# A nanobody against a Fido domain-containing protein

A phenylalanine on a helix near the C-terminus marked the binding site on this Fido domain-containing protein from Lactobacillales. Side chains from CDR2 of the starting nanobody gathered around it. All structures and binding effects described here were computed, not measured, and may be mistaken.

Target: MNYLQVEDVVRINTKLISETSQGELIGIKDATALDMAINQPKQIVYGEELYPTIYDKAAILAINLAKKHPFQNANKRTALVSMIVFFTINGYTTNFERKETVQFILDITTSKQDFDTLKRSVTVFLKCSDKIGQHVR

Starting binder: QVQLQESGGGLVQPGGSLRLSCAASGSLSSFFFLGWYRQAPGKQRELVAAILGNGMIAYADSVKGRFTISRDNAKNTVYLQMNSLKPEDTAVYYCTALSRTGPAEYWGQGTQVTVSS

Predicted complex (target, then binder):
């Protein structure tokens, strides 16, 4: 399993703002939230991964980046792109359309569901989505 | 507060079709996740199909090409059209909805689908 580092996600955030949102403040707002969001997919409890599948890991990565607002700006867009890059560096293909994915991450960000319910629903949707392809052969 | 009522289950021969309905007592626009789960005896509950508030749809691999999820916002009803049914599809089917604006998670009482000769 290949994981994103804090530096990768910071680079994604900076690039998104520079290319699509000139004038917005670039920077980390909550470094603790960022560190937790990047490391939570790796968490092990009682010798077992707390988030065992790529879909579990991708779901919590996207949820935390979107809802915990670790950056000054572009947290939703950063969450989405980071999730896509996470699938890609692990050999998956994605076919998300821009408008679909904007609304997807917006619904996650504004959700009032408890974390376990939101994470479960996002995880199962990603697993069953035809927008994510596994390695063929 | 919102109630989900499934209907359309029953006994059907292999290769047959059924259409499940899930009538909601409130507007479907209030949910970001609408879905069907099923649970066979001795097995864990699994997602069959989901439709999100933005219209994105997902299907379990075991039902792709055979099942179609849809919704009718005017009737506040979610449908699951099940074609080419197999004995492996035998289960209790549950409708579920997650509130978009609040913490509520709603489940129906379930409807039995039995595929048998």

The phenylalanine was target F125. Residues are numbered sequentially along each chain, not by an antibody scheme.

## 1. T101->A

Binder T101, in CDR3, only grazed target K112. The alanine mutant was predicted to bind more weakly than the starting design, which remained the running best. Alanine grazed K112 too, so the contacts did not explain the loss.

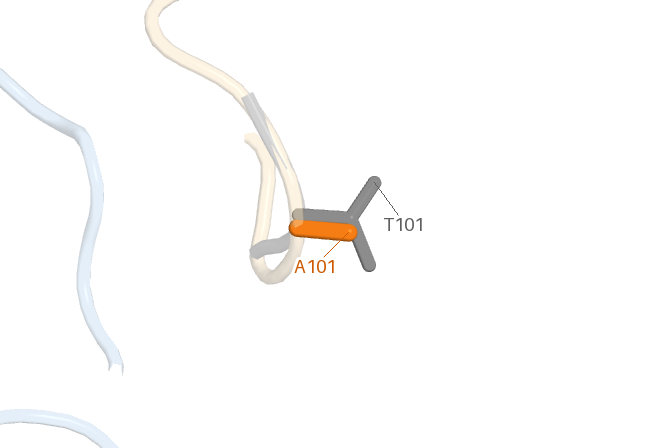
T101->A, with the old side chain gray and the new one orange; target residues, blue in other close-ups, lie too far away to appear. Throughout, dashed lines are the polar contacts of just the one model drawn; the text counts only contacts that most of the models share.

## 2. A58->G

The methyl group of binder A58, in CDR2, rested against target F125 and C128. Predicted affinity after its removal turned out far lower. No reliable binding arrangement emerged. Glycine may have cost both a small hydrophobic contact and some backbone rigidity.

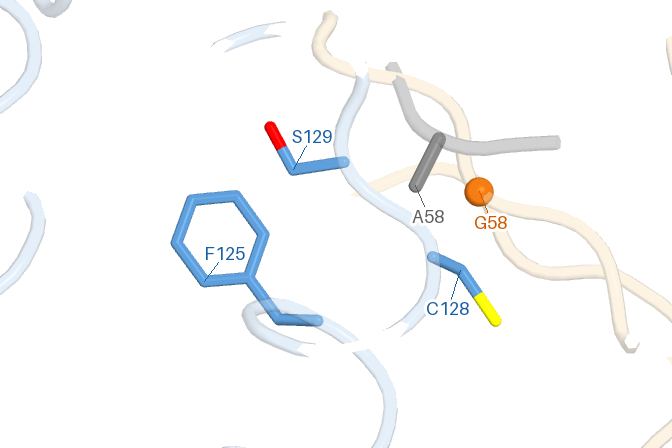
A58->G beside target F125, C128 and S129.

## 3. L98->T

Binder L98, in CDR3, lay against target Q113 and T117. Relative to the running best, modelled binding deteriorated sharply. The mutant could not be placed with confidence; the shorter, more polar threonine probably could not cover the surface that leucine had reached.

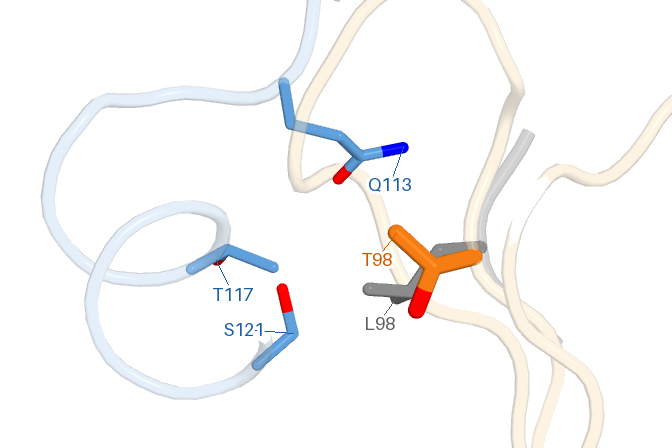
L98->T, overlaid on the earlier pose, with target Q113, T117 and S121.

## 4. I57->K

Binder I57, in CDR2, made only glancing contact with target F125. The predicted interaction benefited from lysine, and this mutant became the running best. K57 brushed both F125 and target D130. Attraction to the aspartate may have helped, although no salt bridge appeared.

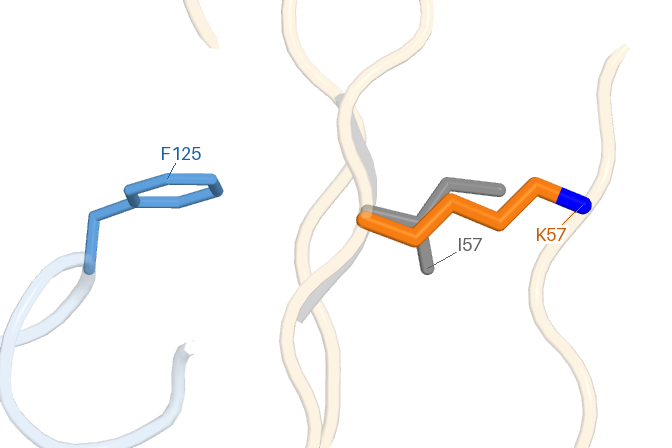
I57->K beside target F125.

## 5. A58->F

Phenylalanine replaced binder A58, which sat against target F125 and C128. The calculation suggested much poorer binding. It gave no dependable complex, plausibly because a ring could not fit a space suited to a methyl group.

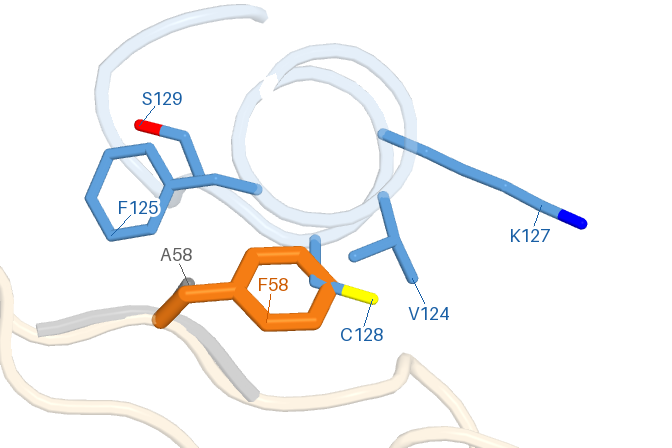
A58->F, overlaid on the earlier pose, with target V124, F125 and C128.

## 6. F32->W

Binder F32, in CDR1, leaned on target D107 and Q113. The tryptophan mutant was predicted to bind more strongly and became the running best, retaining K57.

W32 kept the D107 contact, reached target L118 and formed a hydrogen bond with Q113. An indole offers both a broader hydrophobic face and an NH donor, which likely suited this mixed polar and nonpolar patch. Elsewhere, binder A50 met target F125, and binder E105 gained a hydrogen bond to target T117.

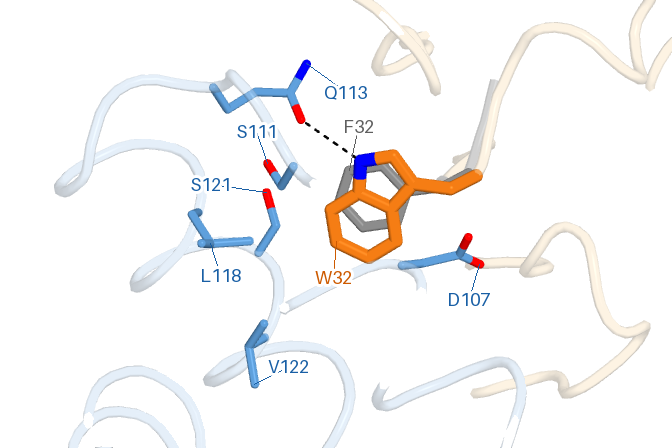
F32->W among target D107, Q113, L118 and S121.

## 7. A58->G

Glycine again replaced binder A58 beside target F125 and C128, now with K57 and W32 present. Computed affinity came out lower than that of the running best. This time a complex could be modelled, in which G58 merely skimmed target F125, C128 and S129. The missing methyl group had apparently supplied useful packing.

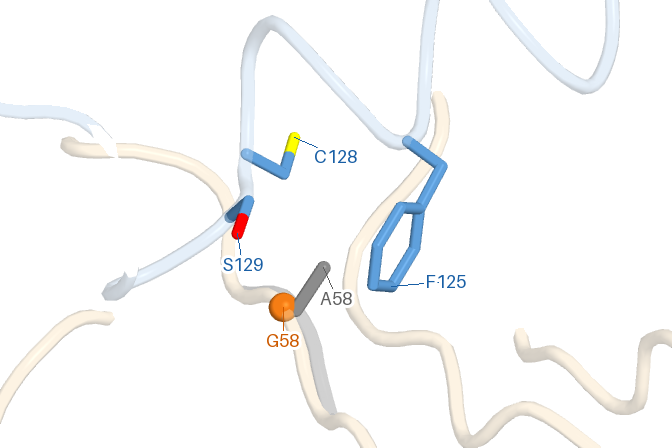
A58->G with target F125, C128 and S129.

## 8. A58->P and Y59->G

Binder A58 touched target F125 and C128, while its neighbour Y59 shared a main-chain hydrogen bond with C128. With both mutations, predicted binding fell far below the running best. No trustworthy placement was found. Rigid proline next to flexible glycine may have distorted this stretch of CDR2, but their effects could not be separated.

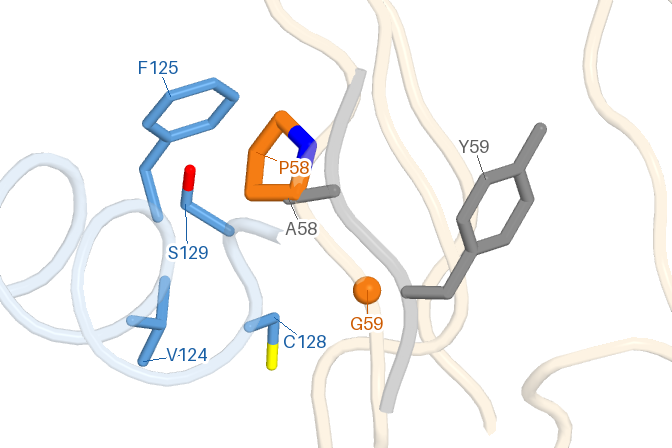
A58->P and Y59->G, overlaid on the earlier pose, with target V124, F125, C128 and S129.

## 9. W32->H

Binder W32 contacted target D107 and L118 and was hydrogen-bonded to Q113. The modelled interaction suffered greatly with histidine, and the binder's position became uncertain. Histidine can also donate a hydrogen bond, so the loss pointed to a need for a larger, more hydrophobic ring.

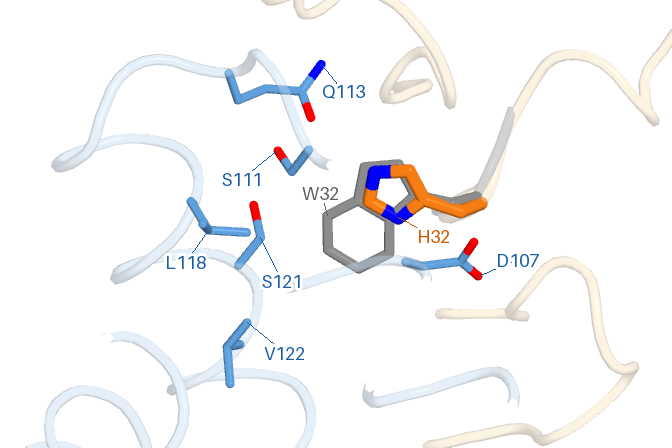
W32->H, overlaid on the earlier pose, with target D107, Q113 and L118.

## 10. F33->I and G102->N

Binder F33, in CDR1, rested on target S121, and the backbone of binder G102, in CDR3, was hydrogen-bonded to target Q113. Modelling the pair suggested far poorer binding and left the geometry unresolved. Loss of the flat ring, strain in the loop, or both could have been responsible.

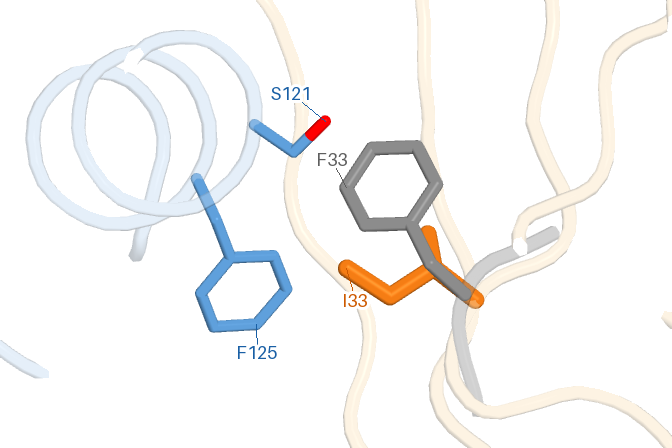
F33->I, overlaid on the earlier pose, with target S121 and F125.

## 11. L52->M

Binder L52, in CDR2, nestled against target F104 and F125. The methionine mutant was a weaker predicted binder than the running best. M52 touched both rings, and binder M56 also reached F104, so lost contacts were not the explanation. Branched leucine may have fitted more snugly, with less flexibility to surrender.

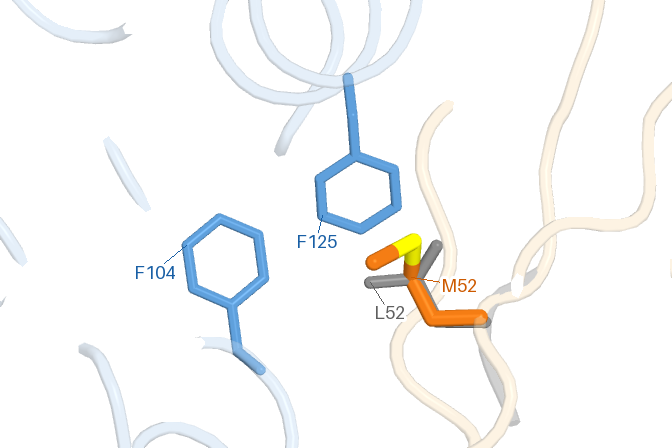
L52->M beside target F104 and F125.

## 12. A58->Y

Tyrosine took the place of binder A58 against target F125 and C128. Expected affinity turned out much lower, and no convincing complex emerged. As with phenylalanine, crowding was the likely cause, and a hydroxyl group offered no remedy.

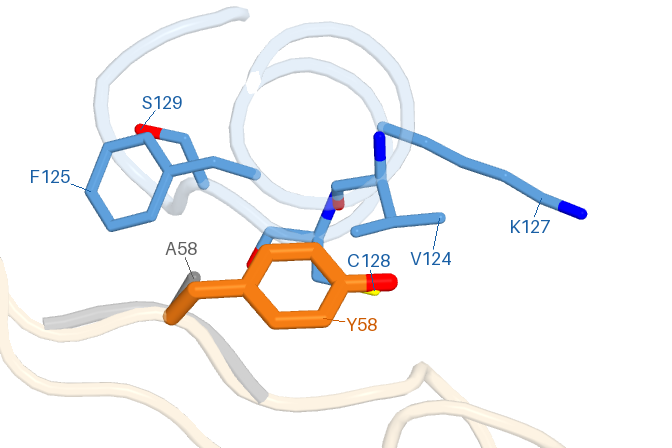
A58->Y, overlaid on the earlier pose, with target V124, F125 and C128.

## 13. N54->S and G102->S

Binder N54, in CDR2, was hydrogen-bonded to the backbone of target E100 and touched Q103; binder G102 bonded through its own backbone to target Q113. With the two serines, predicted binding improved, and both were carried into the running best.

S54 lay against E100 and Q103 without the hydrogen bond, while S102 preserved the bond to Q113. Binder W32, M56 and P103 gained contacts with target S121, F104 and K112, respectively. Binder A50 lost target F125, and binder E105 lost its bond to target T117. A small resettling of the interface may have helped, but neither mutation could be credited alone.

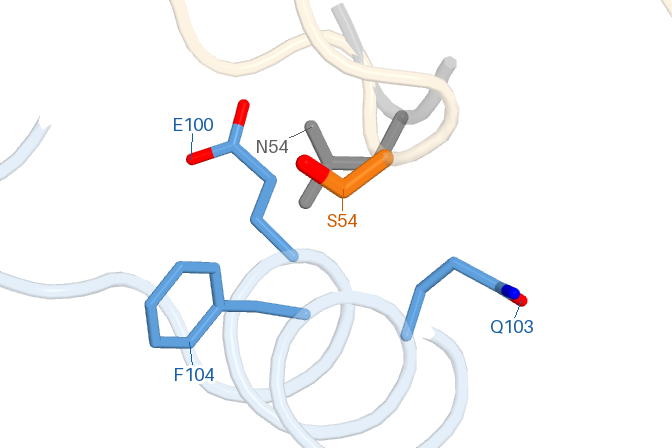
N54->S with target E100, Q103 and F104.

## 14. Y59->Q

Binder Y59 held target C128 through a hydrogen bond between their backbones. The predicted interaction was essentially unaffected by glutamine, and the running best kept tyrosine. Q59 made the same bond, and binder Y37 gained one to target R120. The tolerance probably reflected a contact made by the main chain.

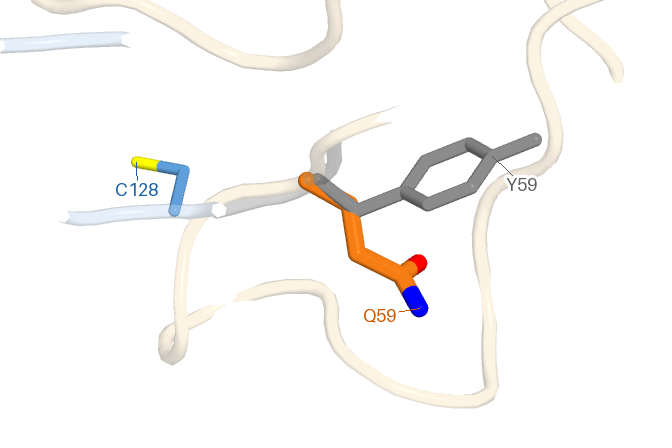
Y59->Q beside target C128.

## 15. W32->N and A58->R

Binder W32 covered target D107, L118 and S121, while binder A58 abutted target F125 and C128. The calculation indicated far weaker binding for the double mutant and could not settle its placement. Asparagine removed a broad ring and arginine brought bulk and charge to a close contact; either might have sufficed.

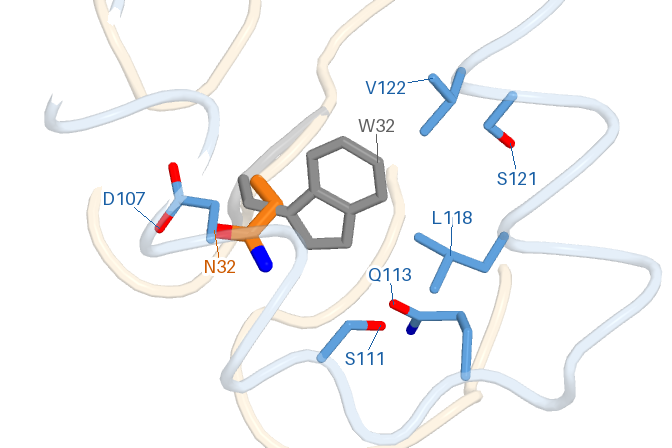
W32->N, overlaid on the earlier pose, with target D107, L118 and S121.

## 16. A58->L

Leucine replaced binder A58 at target F125 and C128. This mutant was predicted to bind far more weakly than the running best.

L58 touched target V124 and S129 as well as both former partners. Binder K64 gained a salt bridge to target D130, and binder E105 a hydrogen bond to target T117. However, binder Y59 lost its backbone bond to C128, and binder M56 exchanged target F96 and F104 for K131. The extra bulk seemingly levered CDR2 out of position, at a cost the new contacts did not repay.

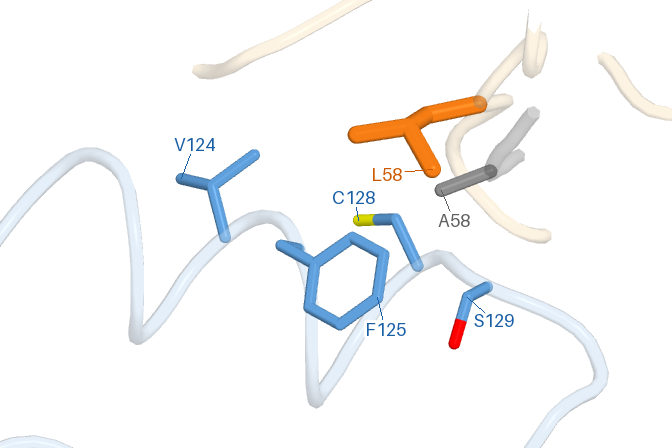
A58->L among target V124, F125, C128 and S129.

## 17. W32->N

Asparagine alone replaced binder W32, which spanned target D107, L118 and S121. Predicted affinity proved far lower. N32 retained only the D107 contact. Together with the histidine and phenylalanine results, this suggested that the patch rewarded a broad hydrophobic ring more than polarity.

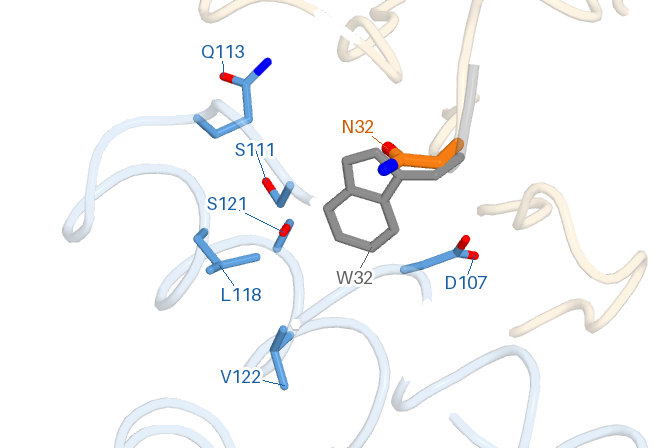
W32->N with target D107, L118 and S121.

## The resulting design

The best design overall carried F32->W, N54->S, I57->K and G102->S. It was predicted to bind far better than the starting nanobody, through a confidently modelled interface.

Final binder: QVQLQESGGGLVQPGGSLRLSCAASGSLSSFWFLGWYRQAPGKQRELVAAILGSGMKAYADSVKGRFTISRDNAKNTVYLQMNSLKPEDTAVYYCTALSRTSPAEYWGQGTQVTVSS

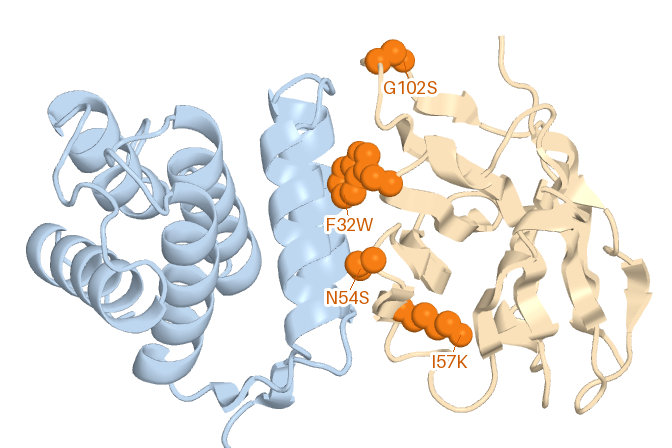
The final complex, with the target pale blue, the binder pale orange and side chains that differ from the start as orange spheres.

## What the target wanted from a binder

The predictions favored a large aromatic side chain at binder position 32, with tryptophan across target D107, L118 and S121. At position 58 they favored alanine, small enough to sit against target F125 and C128 while the backbone of binder residue 59 bonded to C128. Hydrophobic binder L52 and M56 covered the target's phenylalanine cluster. Lysine at 57 and the paired serines at 54 and 102 were also preferred.

In the binder's CDR3, L98 lay against target Q113 and T117, the backbones of S99, S102 and A104 bonded to Q113, and R100 formed a salt bridge with target D107.

The predictions disfavored methionine at 52, threonine at 98, alanine at 101, and the pairs P58 with G59 and I33 with N102. Most consistently, they argued against smaller polar residues at 32 and against either removing or enlarging the methyl group at 58.